Interviewer: What surface of the target does the binder cover?

Designer: The site is a patch of strands and loops on a bacterial PilZ domain-containing protein. All structures and binding effects here are computed predictions, not measurements.

Interviewer: The target sequence is: MSQERRIYPRAKMKWPVIVKTDEGSMDGVTSDVTPNGVFIHCQKPLRLNMVFEMAISIPNSEHSITAKAEVVWSNRWGPDDEISPRGMGVRFVNISSEARKFIARAAMNNLKSKEVAPELLQTLQTLVIEIDETKSQAA

The starting nanobody, numbered sequentially like the target, is: QVQLQESGGGLVQAGGSLRLSCAASGNISSSDSMGWYRQAPGKEREFVAAIIPEFGNLYADSVKGRFTISRDNAKNTVYLQMNSLKPEDTAVYYCASPDPDYWGQGTQVTVSS

The two are predicted to dock like this:
Amino acid sequence: MSQERRIYPRAKMKWPVIVKTDEGSMDGVTSDVTPNGVFIHCQKPLRLNMVFEMAISIPNSEHSITAKAEVVWSNRWGPDDEISPRGMGVRFVNISSEARKFIARAAMNNLKSKEVAPELLQTLQTLVIEIDETKSQAA
Amino acid sequence: QVQLQESGGGLVQAGGSLRLSCAASGNISSSDSMGWYRQAPGKEREFVAAIIPEFGNLYADSVKGRFTISRDNAKNTVYLQMNSLKPEDTAVYYCASPDPDYWGQGTQVTVSS
């Protein structure tokens, strides 16, 4: 069966990110987080279609999420400030199931106190269930 | 090559509305991200709104709730519906592809008080 792309609700979470390329690394901060990708505020957004490795630092945790991502949107224009920051939207092209599950749970917790349609929250719960079922079969 | 043509600008009173259009020609996928930027005299070009298939619609904080971006894939056209316009919205508005390698020529929006 081919995998279909789901649309998940976006959770506003500010997680520090290190963007790694062949030319070095750059710091950034997430703003929109989903199990499929993130928007990263950063001073020198990468160009469209670049594939790169990233590490997200989780507050109050020694663990980080590592992923390979592809740039699908890059805003290199305008003032570099907190109100209209430069940044890039990226989709995950390689990320562990455990990291995706963690993101889904974090997004659900973030969105619980907001007026988000229950159907959108259910997409996140469905992903967690699917990942858990796959791990049970592998065990 | 891709060519972008903006239209729909003009003079409008504060509180009014305008709808901008961006027609794309050339080999551009209907799944590609598209966006709107603007530049006021003496200021840097700034982001306004984008349609990004993986993330949905994004808006600058200054226009959120007043502007709506949409797309008609059959016409290969992106729209910016601008409501509750303010004099601060006065600028040349540009349509752009992702990581803008292609810009339109711009369309002037002037909002009088």

Each trial is compared with the template, the best design so far. Do p.Ile52Phe and p.Ser97Tyr make a better binder?

Designer: No, a poorer one is predicted. Neither the start nor this variant, with aromatic rings added to CDR2 and CDR3, docks convincingly, so contacts offer no explanation.

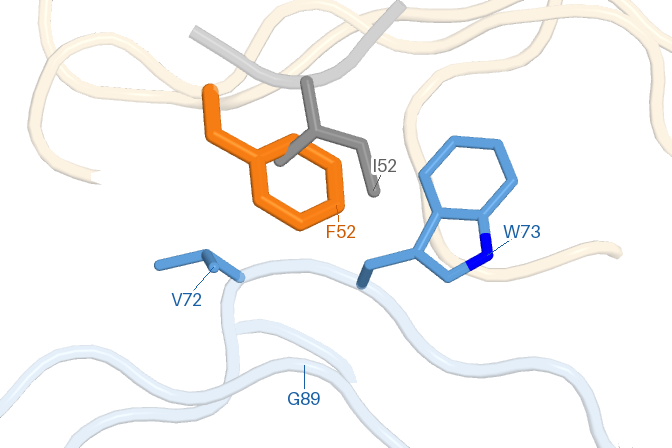
The change p.Ile52Phe near target Val72 and Trp73, with the old side chain gray, the new orange and target residues blue. The close-ups each come from a single predicted structure, whose polar contacts are dashed; the text goes by what most predictions agree on, which may be fewer bonds.

Interviewer: What do you expect from p.Phe55Leu, p.Leu58Trp and p.Pro98Gly?

Designer: Probably much improved binding, making this the template. A credible pose appears. In CDR2, Leu55 rests against target Asn36, Gly37 and Gly89, while Trp58 covers target Arg10, Asp32 and Phe39. In CDR3, Gly98 forms a backbone-to-backbone hydrogen bond with target Ser74, perhaps helped by flexibility and an amide hydrogen that proline lacks. No single change can claim the gain.

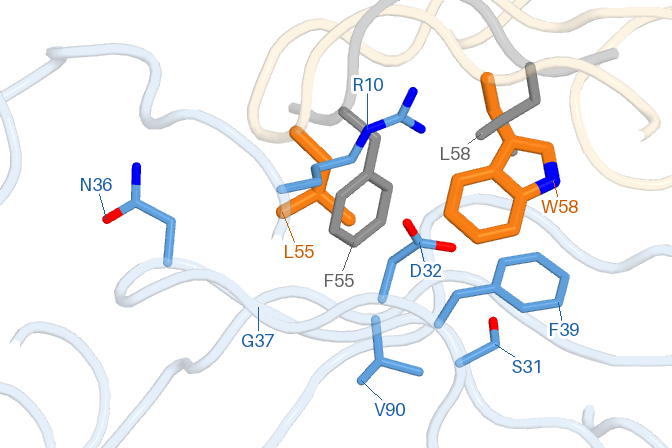
The changes p.Phe55Leu and p.Leu58Trp beside target Arg10, Asp32, Gly37 and Phe39.

Interviewer: Is complex formation favored by p.Glu54Ser with p.Gly98Trp?

Designer: It is strongly disfavored in the prediction, and no reliable pose remains. Binder Glu54 lay against target Arg91. Serine removes its charge, while tryptophan may crowd the backbone pairing with target Ser74.

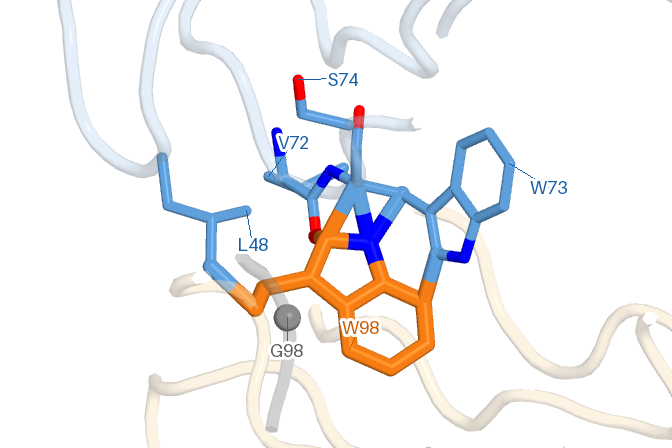
The change p.Gly98Trp near target Leu48, Trp73 and Ser74.

Interviewer: Does p.Pro53Leu with p.Glu54Asp retain, exceed or fall short of the template's binding?

Designer: It is predicted to exceed it, and becomes the template. Binder Pro53 only grazed target Ile7, whereas leucine packs against target Val72 and Arg91. Binder Asp54 keeps glutamate's contact with Arg91, adding salt bridges to target Arg5 and Arg91 and a backbone hydrogen bond to target Asn36. The shorter acid may position its charge better.

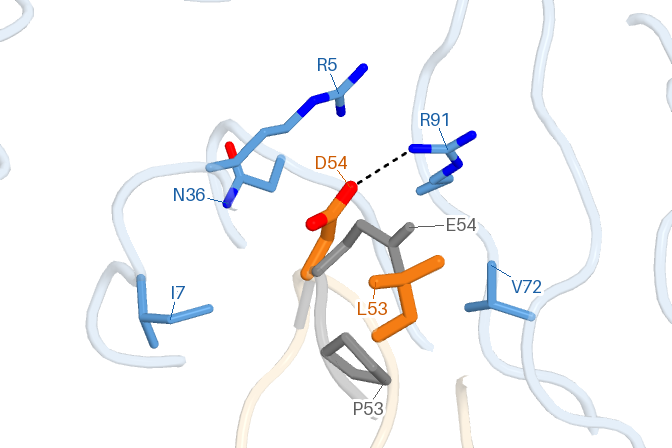
The changes p.Pro53Leu and p.Glu54Asp among target Arg5, Asn36, Val72 and Arg91.

Interviewer: Stronger, weaker or no different: p.Ser30Ile, p.Ala50Gly and p.Gly56Lys?

Designer: Predicted to be much weaker, with no dependable pose. Binder Ser30, in CDR1, skimmed target Leu48; binder Ala50 packed against target Trp73; and binder Gly56 brushed target Ile7 and Arg10. Losing alanine's methyl or putting lysine near arginine could each hurt.

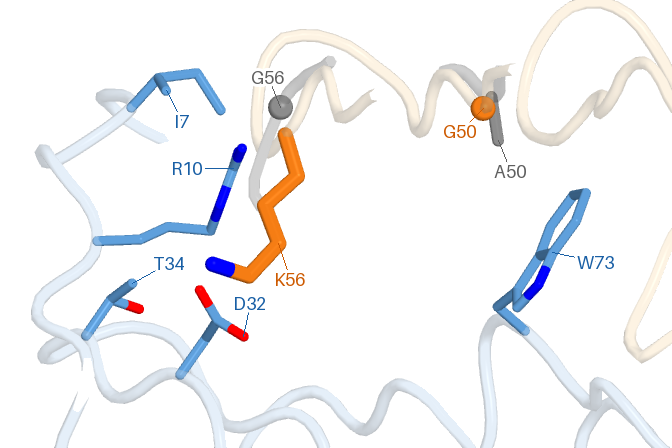
The changes p.Gly56Lys and p.Ala50Gly, laid onto the earlier pose, near target Ile7, Arg10 and Trp73.

Interviewer: Do p.Leu53Met and p.Pro100Gln give a better binder?

Designer: Yes, a far better one by prediction, and our new template. Binder Met53 meets target Val72 and Arg91 as leucine did. In CDR3, Gln100 trades proline's packing and backbone hydrogen bond with target Trp77 for glancing contacts there and nearby. Some other contacts vanish too, so the contacts don't explain the gain.

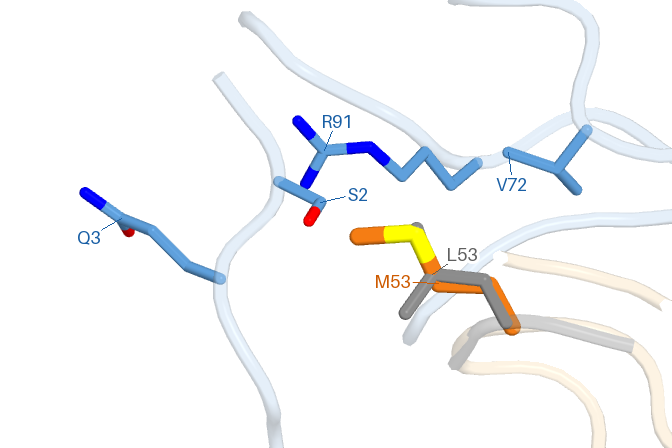
The change p.Leu53Met beside target Val72 and Arg91.

Interviewer: What is the expected outcome of p.Gly35Ala and p.Asp101Gly?

Designer: Probably diminished binding, so the template stays. In CDR1, Ala35 packs against target Trp73, which glycine hardly reached, while binder position 101 loses its faint contact with target Trp77. Extra packing doesn't guarantee a gain; the new glycine might loosen CDR3.

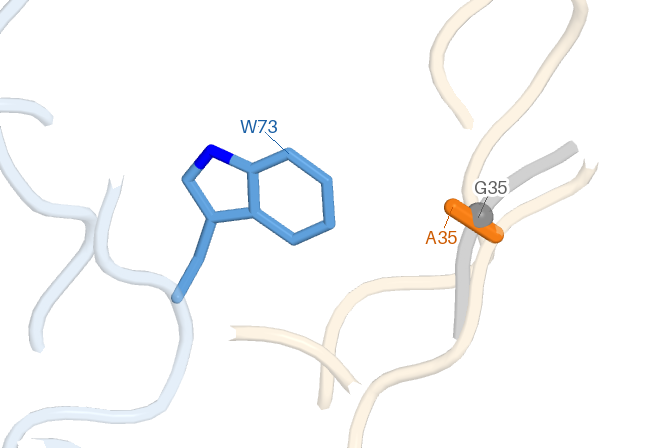
The change p.Gly35Ala beside target Trp73.

Interviewer: Do p.Ile52Lys and p.Asp54Ser favor or disfavor the complex?

Designer: They heavily disfavor it in the model, and the pose becomes uncertain. Binder Ile52 offered a hydrophobic surface to target Trp73, and binder Asp54 paired with target Arg5 and Arg91. Adding positive charge while removing the acid probably suits this arginine-rich patch badly.

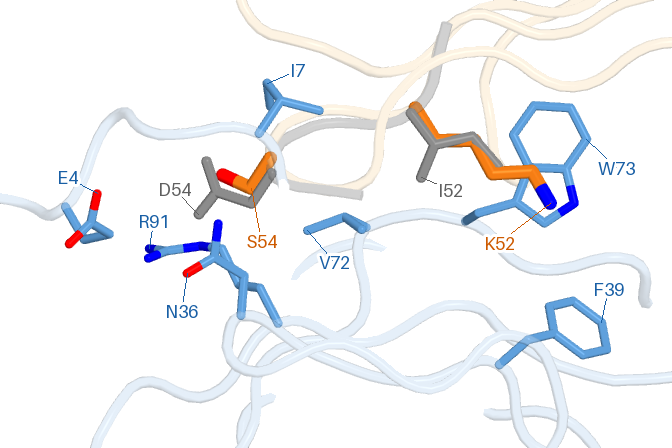
The changes p.Ile52Lys and p.Asp54Ser near target Asn36, Trp73 and Arg91.

Interviewer: How does p.Ser30Ala with p.Gly56Ala measure up to the template?

Designer: Its predicted binding falls far short. Binder position 30 loses a light touch on target Asn49, and binder Ala56 grazes target Arg10 but no longer Ile7. Binder Asp54 and Asn57 lose their backbone hydrogen bonds to target Asn36 and Arg10, respectively. Glycine may allow a CDR2 bend that alanine resists.

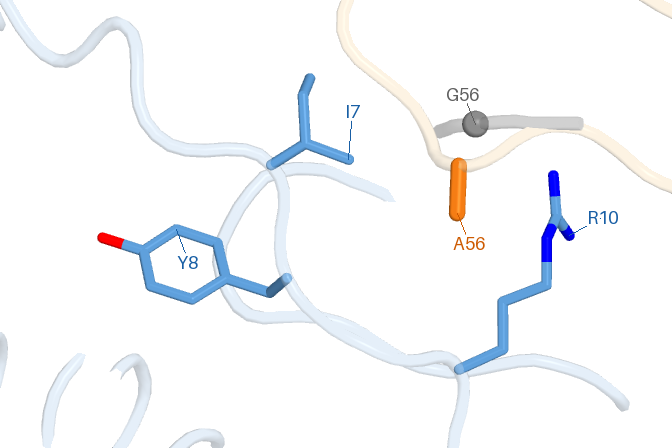
The change p.Gly56Ala near target Ile7 and Arg10.

Interviewer: Which bin takes p.Met53Val with p.Trp58Phe: stronger, weaker or unchanged?

Designer: About unchanged in predicted binding, so the template stays. Binder Val53 keeps target Val72 but loses Arg91, and binder Phe58 keeps target Arg10 but loses Asp32 and Phe39. A smaller hydrophobic residue and a smaller ring apparently suffice together.

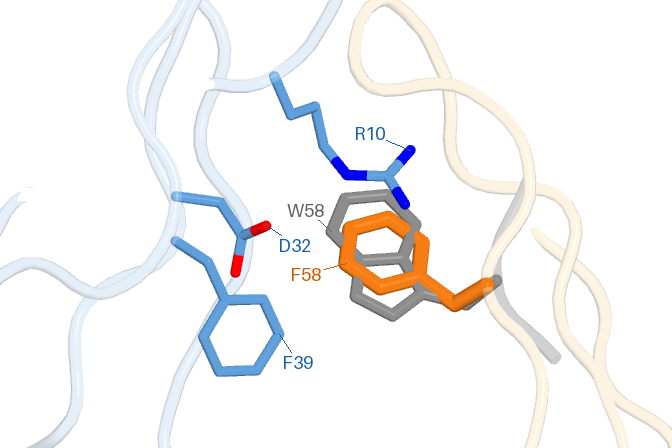
The change p.Trp58Phe beside target Arg10, Asp32 and Phe39.

Interviewer: Is the version with p.Leu55Met and p.Trp58Gln a better binder?

Designer: No, it is predicted to be poorer. Binder Met55 keeps its backbone hydrogen bond to target Arg10 and spreads across target Asn36 to Phe39, leaving Gly89. Binder Gln58 swaps tryptophan's broad packing for hydrogen bonds to target Arg10 and the backbone of Ile83, which it also touches. These may not repay the loss of the ring.

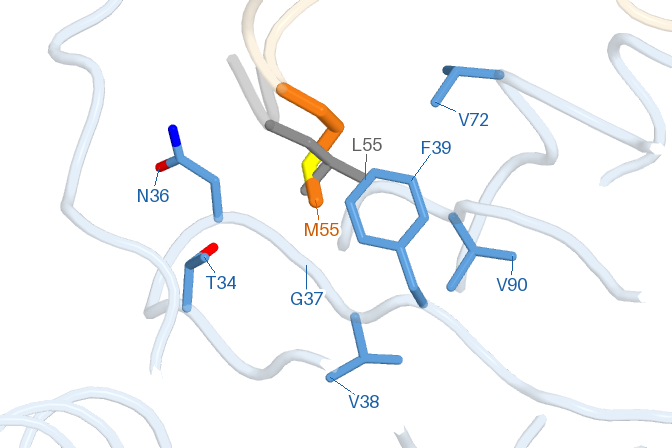
The change p.Leu55Met near target Asn36, Gly37, Val38 and Phe39.

Interviewer: What should we expect of p.Ala50Pro and p.Leu55Ile?

Designer: Probably greatly diminished binding. Binder Pro50 still meets target Trp73. Binder Ile55 keeps target Gly37 and gains Val38, but loses Gly89 and the backbone hydrogen bond to Arg10. Proline's rigidity or isoleucine's branching near the backbone could distort CDR2.

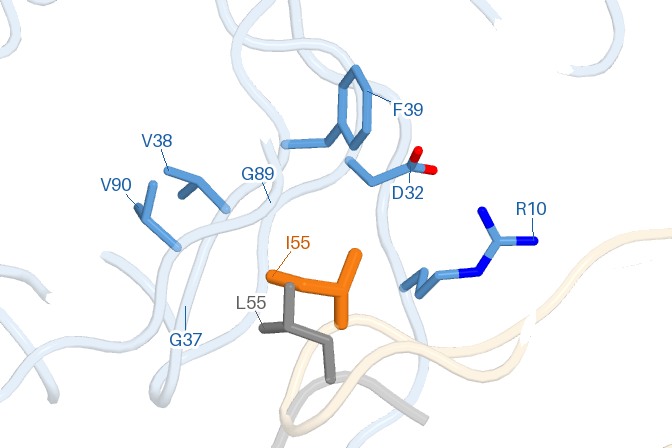
The change p.Leu55Ile near target Arg10, Gly37, Val38 and Gly89.

Interviewer: Is complex formation favored by p.Asp32Asn and p.Gly98Gln in the binder?

Designer: It is predicted to be strongly disfavored. Binder position 32, in CDR1, has no lasting contact either way. Binder Gln98 keeps the bond to target Ser74 and adds packing against target Leu48 and Trp73, so contacts don't account for the drop. Lost flexibility or negative charge might.

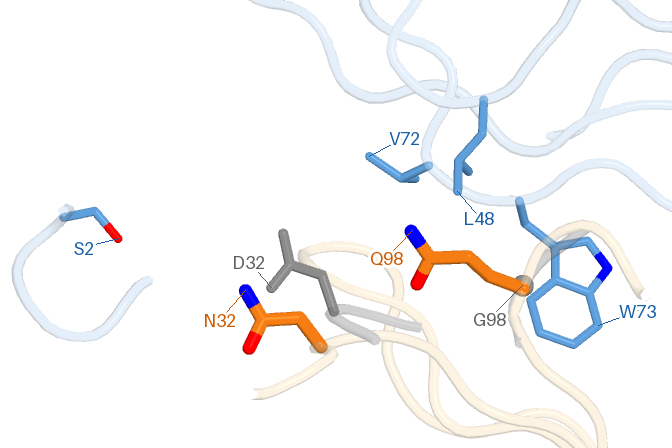
The changes p.Gly98Gln and p.Asp32Asn near target Leu48, Val72 and Trp73.

Interviewer: Does p.Ser30Met with p.Leu55Asp match, beat or trail the template?

Designer: It trails far behind in predicted binding. Binder Met30 loses serine's slight contact with target Asn49. Binder Asp55 forms a salt bridge with target Arg10 but gives up leucine's packing against target Gly37 and Gly89. The pose shifts, and binder Asp54 loses target Arg5. Charge seems a poor substitute for that hydrophobic fit.

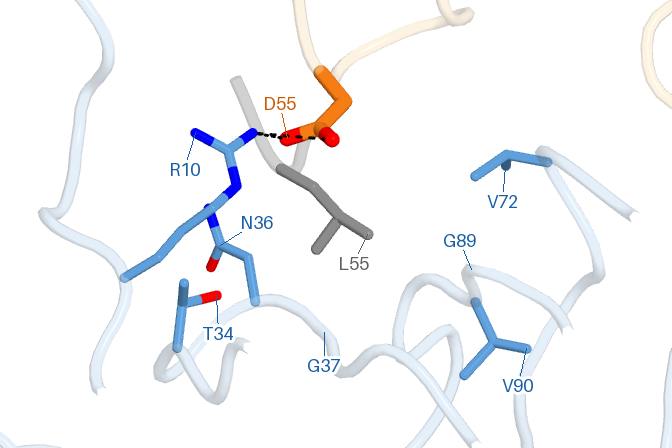
The change p.Leu55Asp near target Arg10, Gly37 and Gly89.

Interviewer: Where would you sort p.Ser30Gly with p.Met53Trp?

Designer: Among the much weaker binders, by prediction. Binder Gly30 still skims target Asn49. Binder Trp53 keeps target Val72 and Arg91 and reaches Arg5, while binder Asp54 loses its packing against Arg5 and its bond to target Asn36. The large ring may crowd its neighbor.

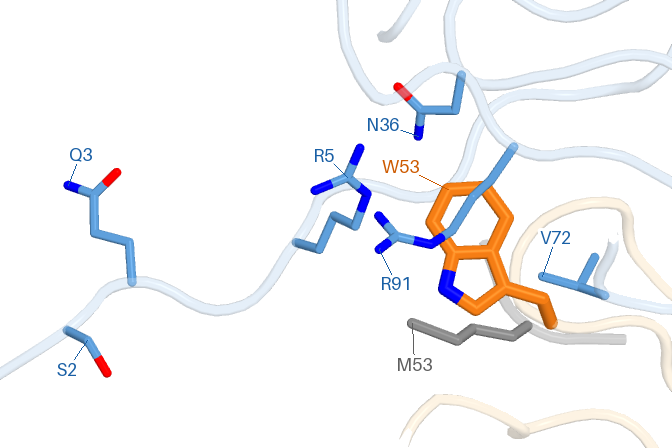
The change p.Met53Trp among target Arg5, Val72 and Arg91.

Interviewer: Do p.Trp58Leu and p.Gln100Gly make a better binder?

Designer: No, a far poorer one is predicted. Binder Leu58 only brushes target Arg10, losing Asp32 and Phe39, and binder Gly100 retains just a light contact with target Trp77. A flat ring probably lies against arginine better than leucine does, though the glycine may also cost something.

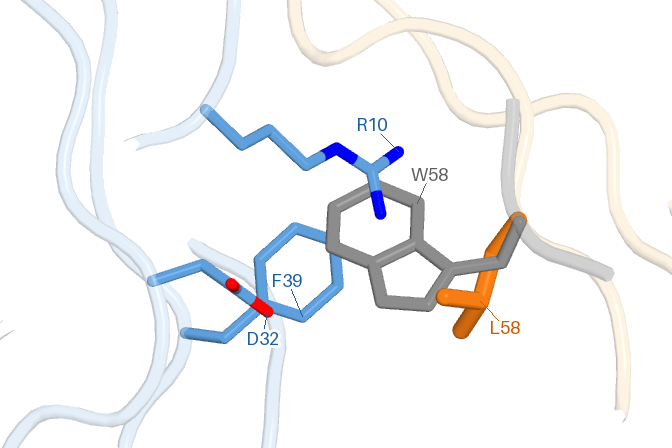
The change p.Trp58Leu beside target Arg10, Asp32 and Phe39.

Interviewer: Which design is best overall?

Designer: The one carrying p.Pro53Met, p.Glu54Asp, p.Phe55Leu, p.Leu58Trp, p.Pro98Gly and p.Pro100Gln. It has a confidently modelled interface and is predicted to bind far better than the start.

Its sequence is: QVQLQESGGGLVQAGGSLRLSCAASGNISSSDSMGWYRQAPGKEREFVAAIIMDLGNWYADSVKGRFTISRDNAKNTVYLQMNSLKPEDTAVYYCASGDQDYWGQGTQVTVSS

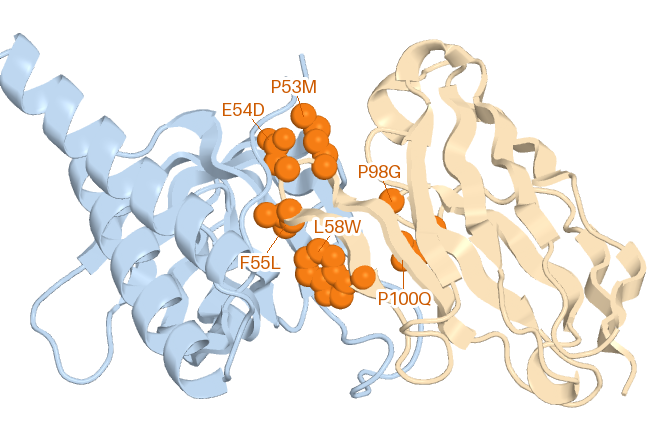
The whole final complex, with the target pale blue, the binder pale orange and side chains that differ from the start as orange spheres.

Interviewer: What does this target want from a binder?

Designer: Changes always came in groups, so individual preferences are inferences. The predictions favor an interface led by CDR2: a moderately sized hydrophobic residue at 53 against target Val72, aspartate at 54 for target Arg5 and Arg91, leucine at 55 over target Gly37 and Gly89, and an aromatic ring at 58 against target Arg10. Binder Phe47, in the framework, joins Ala50 and Ile52 in hydrophobic packing around target Trp73. Glycine is favored at binder 56 and at 98, where the backbone pairs with target Ser74, and Gln100 accompanies the best design.

The predictions argue against positive charge near the target's arginines, and against removing the binder's acid at 54, enlarging those glycines, or placing tryptophan at 53 or charge at 55.